Mutational analysis of a nanobody against a Spiroplasma DnaD-domain protein

The target is the DnaD N-terminal domain-containing protein from Spiroplasma.

Target sequence: MLNSLFNKGSINKWRFLLNHYKLINLSEEQLVLIMLIMNCSSSDKRFITPLEIATHSNFTEEKAKTMLDQLKQQGFINIKMKKSGLEMDLSPIFDKIIIIIENNQMNVERKFLYQQINNILAKPLTDDNKKTLNKYLDREISDFQLTLIINNHQNNKITFHELVKYIDAYINNKPKSLTKYNWLTD

Starting nanobody, numbered sequentially along the chain: QVQLQESGGGLVQPGGSLRLSCAASGRLPSRFEMSWFRQAPGKEREFVATALWSGDWIFYADSVQGRFTVSRDNAKNTVYLQMNSLKPEDTAVYYCAIANAARFGRGYDYWGQGTQVTVSS

Structure prediction before any mutation:
């Protein structure tokens, strides 16, 4: 979802970075440095030196270089060696933030599903139970398929062990083409 | 006007070494970046190595990583390329190029005439 909005130009990258930089533990100084690089960059200006950063800021050249070294080491920027020369790539910053936002959205959806499961269990899900469910949801079944299993047991209090048995029975009896794709999300 | 003079090229056997130099003179920017490129017969010119003005940021093309060492002497406005473990694939005209540090990403402003490196038994 967010990647497609970036590709369509629907999201302002400056505002997005300002709203979300804390998710990847960027400091305020690092945020300012990254925004300076973005401001100095253009389609034909692809590598911004510490001197150029210092020229447009109150950072010394030495400070700018140290911060760029740290960002590179942390995997927030890549230096690409093209046949035409060096390019600076800031995509890792945005990709890391997008991954966290999408994972958080998926975790919120799973928390809602856990509440529905707790309604049919004799005892609430433990953290170990949730780890087991997450393994199924990551590879074997969709949220919708698990909802169908839950709905078949709405009036019974069952154990988590019994729930796992129902999930395993579903997996063993479903058409193979449905294991990788949630084609009901259209 | 800026002039760039490469030197140190020549004929060498596989596994051998050469050291290239490039001296810059003329009306140089106060801060500038110097880089090495090469062009083999029938191929596009390609980036080889650079050491940025600060000296700590050093970059190499994957094909030369671990075999070539770039350095610079800012007092002499000179960049060097130590080429070890040379292979026939390294045969090319080697160019140095210079860019104003304040706009380095836009490309290089001046190019040398090149020095021939030939690796052949």

All structures and outcomes described here are computed, so better and worse refer to predictions and not to measured binding.

The first variant carries R31Q in CDR1 and is predicted to bind worse than the starting design. Arg31 lies against target Leu51 and forms a salt bridge with target Glu61, whereas the glutamine variant cannot be placed reliably on the target. Glutamine is shorter and uncharged, so the loss of the charge pair is a plausible cause.

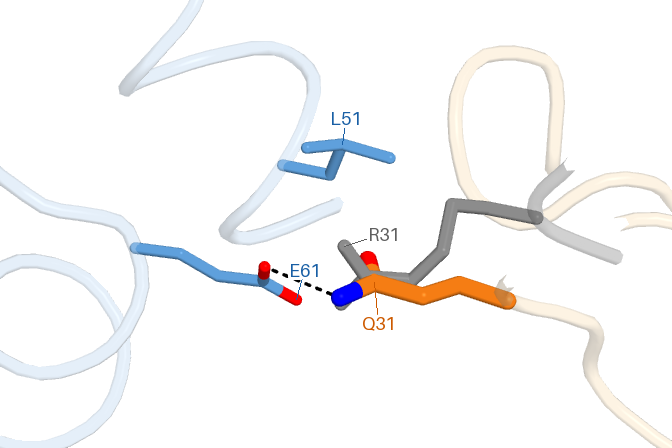
R31Q near target Leu51 and Glu61, with the old side chain in gray, the new one in orange and target residues in blue. The close-ups each come from a single predicted structure, whose polar contacts are dashed; the text goes by what most predictions agree on, which may be fewer bonds.

The CDR3 mutation A101I is disfavored by the calculation. Ala101 uses its backbone to hydrogen bond with target Thr49, and with isoleucine there the binding mode becomes uncertain. A backbone bond requires the loop to approach closely, which a bulky, branched side chain may prevent. The starting design remains the running best.

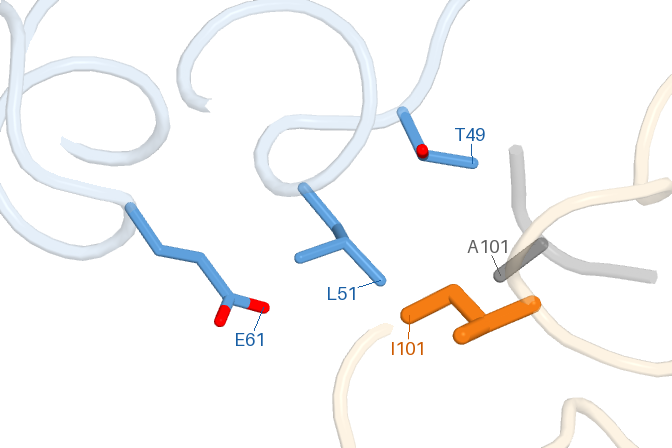
A101I with target Thr49, Leu51 and Glu61.

With W53S in CDR2, the nanobody is predicted to bind better. Trp53 only grazes target Glu61, while Ser53 hydrogen bonds to it, suggesting that a small hydroxyl suits this carboxylate better than a large ring does. The surrounding contacts also shift. Binder Arg31 exchanges its salt bridge with Glu61 for a hydrogen bond to target Thr55, and binder Glu33 settles against target Leu51, although this brings its negative charge near Glu61. Binder Thr50 and Asp56 lose their packing against target Leu86 and Lys65, respectively. W53S is carried forward in the running best.

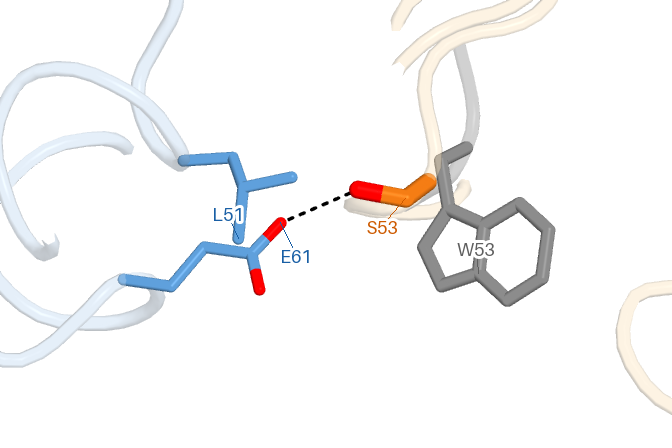
W53S beside target Leu51 and Glu61.

W57I, also in CDR2, is inferior by the score to the running best. Trp57 spreads across target Phe47, Pro50, Lys65, Leu68, Asp69 and Ile79, and hydrogen bonds to Asp69. The isoleucine variant yields no dependable model of the complex. Hydrophobicity alone seems insufficient on this largely nonpolar patch, since isoleucine has neither the broad face of the indole nor its hydrogen bond donor.

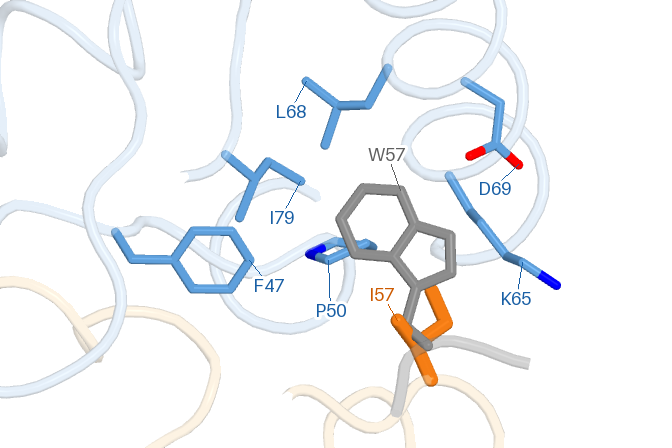
W57I laid onto the earlier design's pose, with target Phe47, Pro50, Lys65, Leu68, Asp69 and Ile79.

A variant combining A101K and G105A in CDR3 is predicted to bind far more weakly. In the running best, Ala101 rests against target Leu51 and Glu52 and makes a backbone hydrogen bond to target His56, while Gly105 brushes target Cys40. The double mutant has no well-defined position on the target. Lysine may be too long for the site despite the nearby glutamate, and alanine may restrict a turn that glycine allows, but the two effects cannot be separated.

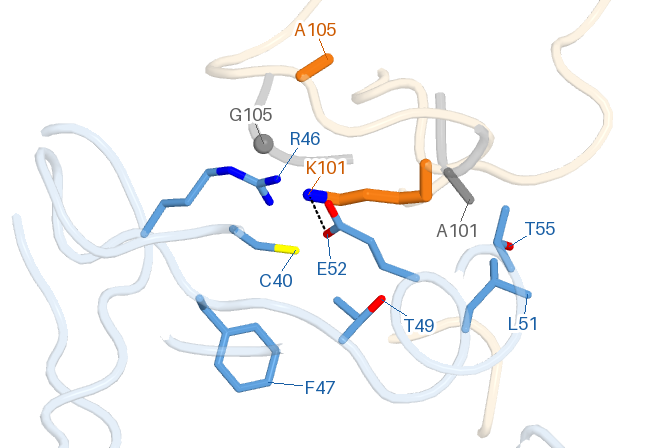
A101K and G105A with target Cys40, Arg46, Phe47, Thr49, Leu51, Glu52 and Thr55.

R106Q leaves predicted binding essentially unchanged. Neither arginine nor glutamine at this CDR3 position keeps a consistent contact with the target, which probably explains why removing the charge matters so little. The running best retains Arg106.

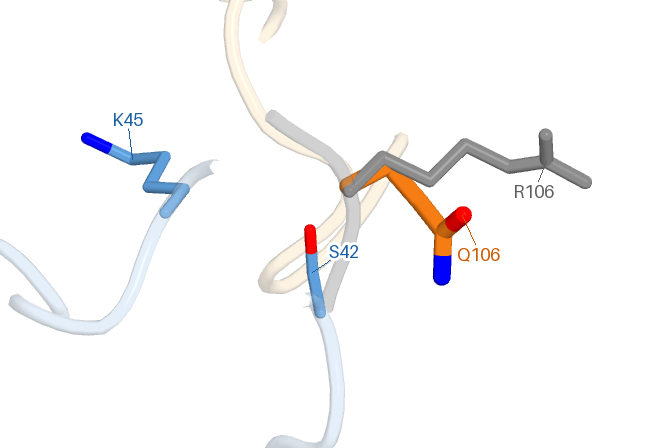
R106Q with target Ser42 and Lys45.

The calculation strongly disfavors the pairing of D56Y in CDR2 with G107L in CDR3. Asp56 forms a salt bridge with target Lys65, and Gly107 makes only marginal contact with target Asp44. No reliable arrangement emerges once both are replaced. Tyrosine gives up the charge pair and leucine adds bulk to a flexible part of the loop, so either could be responsible.

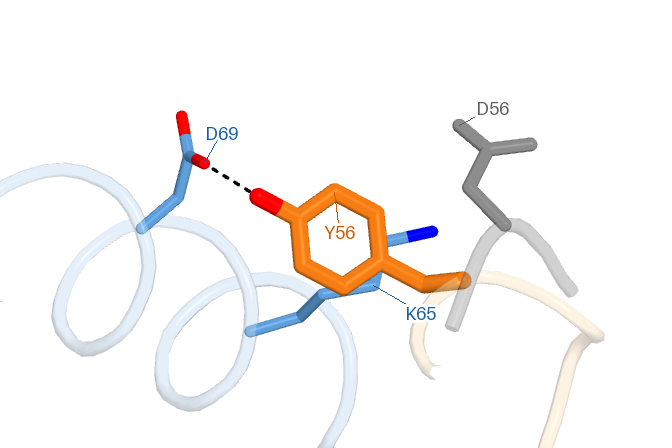
D56Y near target Lys65 and Asp69.

The single mutation A101T is predicted to bind far worse. Ala101 fits against target Leu51 and Glu52 with its backbone bonded to target His56, but the threonine variant is too uncertainly placed to assign contacts. Threonine is only modestly larger than alanine, although it branches close to the backbone, as isoleucine does. Together with the isoleucine and lysine variants, this suggests that position 101 has room for little more than a methyl group.

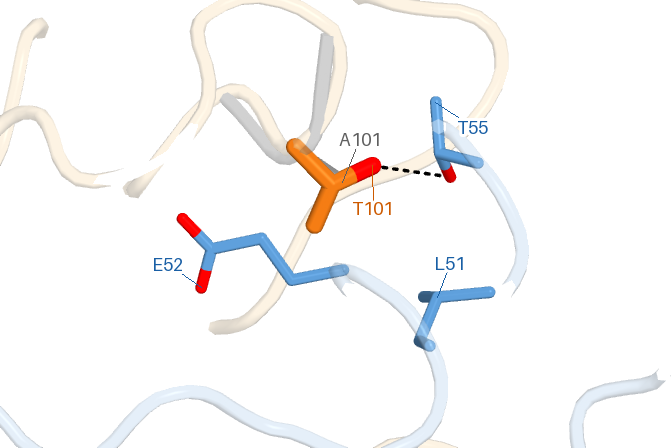
A101T among target Leu51, Glu52 and Thr55.

Introducing W57F in CDR2 together with N100R in CDR3 gives a variant that is far inferior by the score. Trp57 covers the patch around target Phe47 and Leu68 and bonds to target Asp69, whereas Asn100 scarcely reaches target Glu52. The mutant complex is not modelled with confidence. Phenylalanine is aromatic but smaller than tryptophan and unable to donate the hydrogen bond, a deficit consistent with W57I. An arginine next to the closely fitted binder Ala101 may carry its own cost.

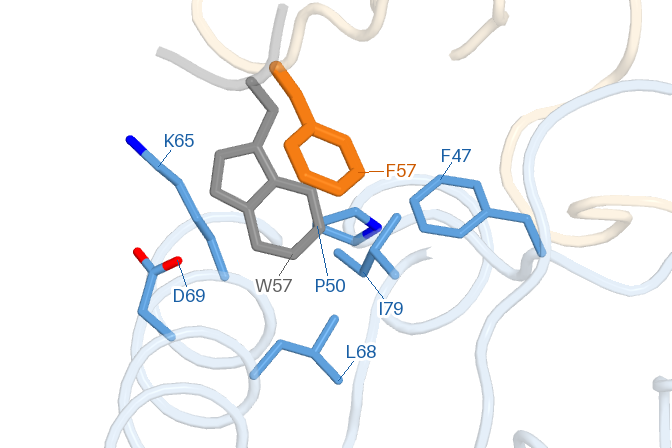
W57F laid onto the earlier design's pose, with target Phe47, Pro50, Lys65, Leu68, Asp69 and Ile79.

The CDR3 variant R103Y is about level with the running best by the score. Arg103 lightly touches target His56, and Tyr103 makes similarly faint contact with target Glu52 and His56. The position appears peripheral, with neither the charge nor the ring contributing much, and the mutation is not kept.

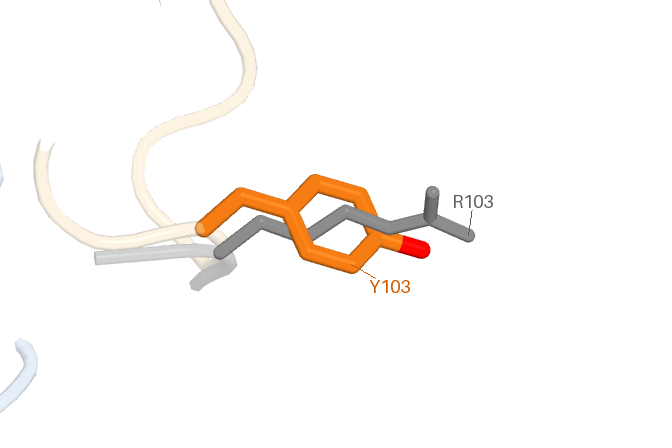
R103Y, with no target residue close enough to be drawn.

Together, A102P and F104A in CDR3 are predicted to weaken binding. Both original residues make backbone hydrogen bonds to target His56, and the Phe104 side chain also lies against target Leu36, Ile48, Glu52 and His56. The calculation finds no convincing placement for the variant. Proline constrains the backbone and removes its amide hydrogen, while alanine removes the ring, and either change could unsettle the loop.

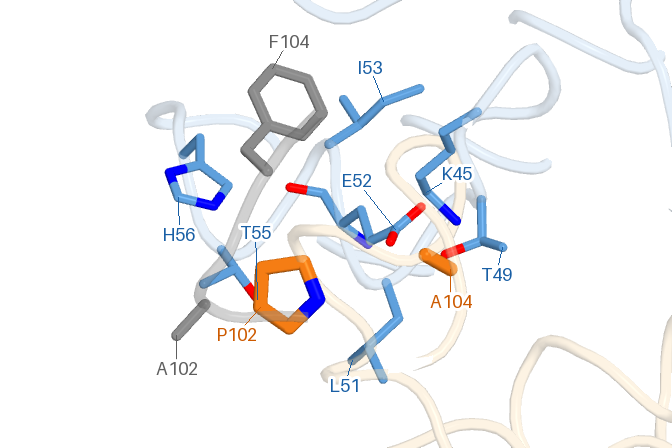
A102P and F104A laid onto the earlier design's pose, with target residues including Leu51, Glu52, Thr55 and His56.

F104H on its own is disfavored by the calculation. Phe104 has a defined seat beside target Leu36 and Ile48, but the histidine variant has no trustworthy bound orientation. The smaller, more polar imidazole may be a poor direct substitute beside those aliphatic side chains, although this does not establish that only phenylalanine can serve.

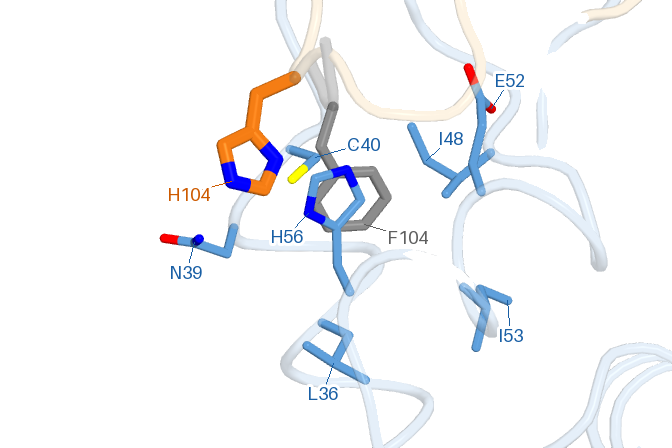
F104H laid onto the earlier design's pose, with target residues including Leu36, Cys40, Ile48, Glu52 and His56.

When F104H is combined with F59S in CDR2, the nanobody is predicted to bind much more weakly than the running best. Phe59 contacts a hydrophobic group formed by target Ile79, Met81 and Leu86, so this variant alters a second nonpolar contact in addition to that of Phe104. Its own contacts cannot be resolved. The decline is larger than with F104H alone, which suggests an added cost from serine, probably because it is too small and polar to cover that surface.

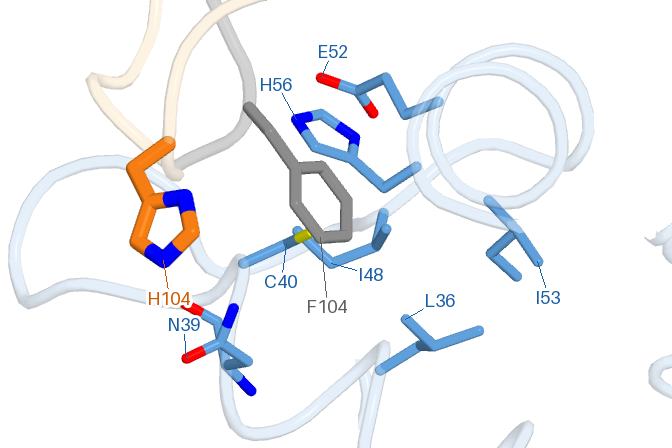
F104H with target Leu36, Asn39, Cys40, Ile48, Glu52, Ile53 and His56.

The CDR2 pair S53K and F59H is inferior by the score. Ser53 supplies a hydrogen bond to target Glu61 and Phe59 covers target Ile79, Met81 and Leu86, but after mutation the docking is ambiguous. Lysine could in principle pair with Glu61, yet it may be too long for the space, and histidine brings polarity to a hydrophobic surface. Neither mutation is isolated here, and the running best still carries W53S alone.

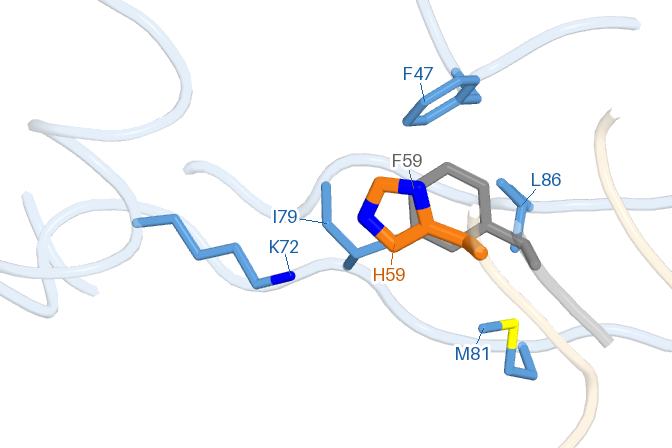
F59H with target Phe47, Lys72, Ile79, Met81 and Leu86.

A99L in CDR3 is favored by the calculation. Ala99 has no persistent contact with the target, whereas Leu99 reaches target Glu52 and packs against it. Glutamate has a nonpolar stem beneath its charged tip, and the longer leucine may profit from covering it. Elsewhere, the binder's framework Phe47 loses contact with target Leu86, and binder Phe59 with target Ile79. A99L joins W53S in the running best.

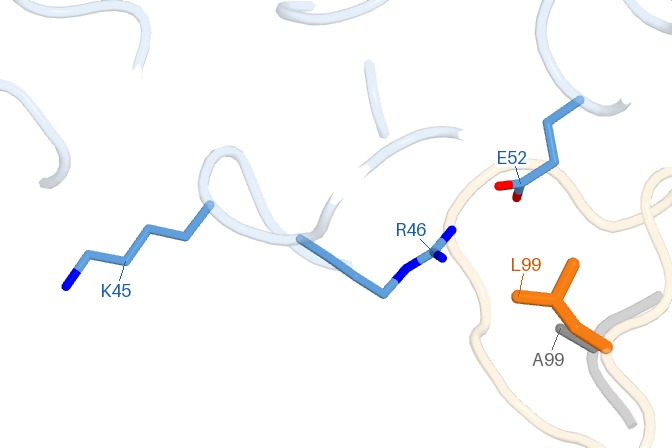
A99L near target Lys45, Arg46 and Glu52.

On this background, F59Y is predicted to bind worse. Phe59 rests on target Leu86, and Tyr59 keeps that contact while also reaching target Ile79. Binder Phe104 additionally gains a backbone hydrogen bond to target His56. These contacts do not explain the decline, although a hydroxyl in nonpolar surroundings may be costly to strip of water. Phe59 is retained.

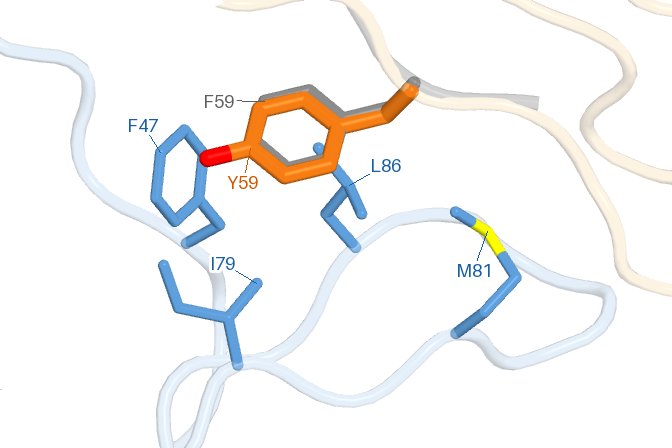
F59Y with target Phe47, Ile79, Met81 and Leu86.

A variant with S54V in CDR2 and F104K in CDR3 is predicted to bind more tightly. Val54 preserves the backbone hydrogen bond that Ser54 makes to target Glu61 and adds packing against target Pro50, Glu61 and Lys65. Lys104 remains against target Cys40 and His56 but gives up the phenylalanine's contacts with target Leu36, Ile48 and Glu52. Nearby, binder Gly105 gains a backbone-to-backbone hydrogen bond with Cys40 and loses its bond to Glu52, and binder Ala102 loses its bond to His56. The gain may come from the valine's packing, the rearranged CDR3 or both, so lysine cannot be judged an improvement by itself. Both mutations enter the running best.

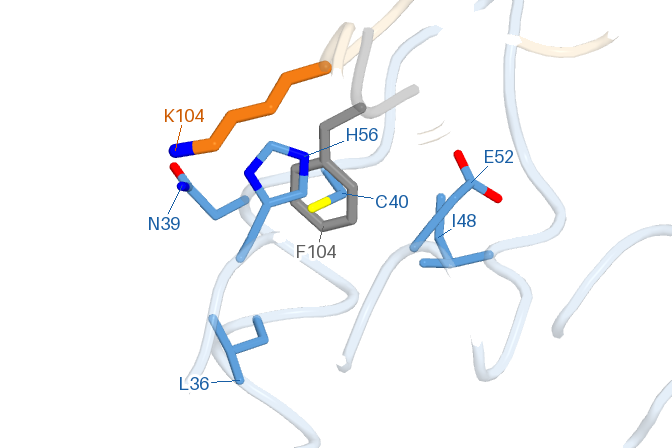
F104K with target Leu36, Asn39, Cys40, Ile48, Glu52 and His56.

The best design overall carries W53S, S54V, A99L and F104K. It is predicted to bind far better than the starting nanobody, and its interface is modelled with moderate confidence.

Final sequence: QVQLQESGGGLVQPGGSLRLSCAASGRLPSRFEMSWFRQAPGKEREFVATALSVGDWIFYADSVQGRFTVSRDNAKNTVYLQMNSLKPEDTAVYYCAILNAARKGRGYDYWGQGTQVTVSS

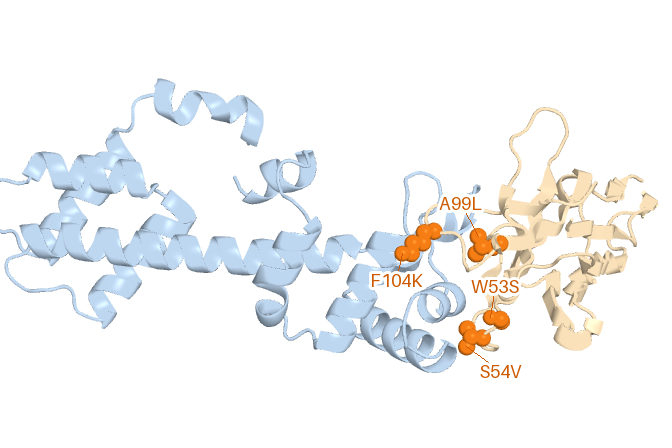
The whole final complex, with the target in pale blue, the binder in pale orange and side chains that differ from the start as orange spheres.

The predictions favor a binder that engages this target mainly through CDR2 and CDR3. In CDR2, they prefer tryptophan at position 57 for the patch around target Phe47, Pro50 and Leu68, and phenylalanine at 59 against target Leu86. A small hydrogen bond donor at 53 suits target Glu61. The best design also has a compact hydrophobic residue at 54 and an acidic one at 56, facing target Lys65, although neither position is varied alone. Outside these loops, binder Arg31 contacts target Leu51 and Thr55, and the unvaried framework residues Glu46 and Phe47 meet the target around Lys83.

In CDR3, the predictions favor leucine at 99 to reach target Glu52 and alanine at 101 for a close fit against target Leu51 and Glu52. Glycine at 105 provides backbone bonds to target Cys40 and Ser42. Position 104 accommodates phenylalanine, or lysine when accompanied by Val54, while the changes tried at 103 and 106 make little difference. The changes to avoid are a larger side chain at 101, a smaller one at 57, a more polar one at 59, glutamine at 31 and histidine at 104.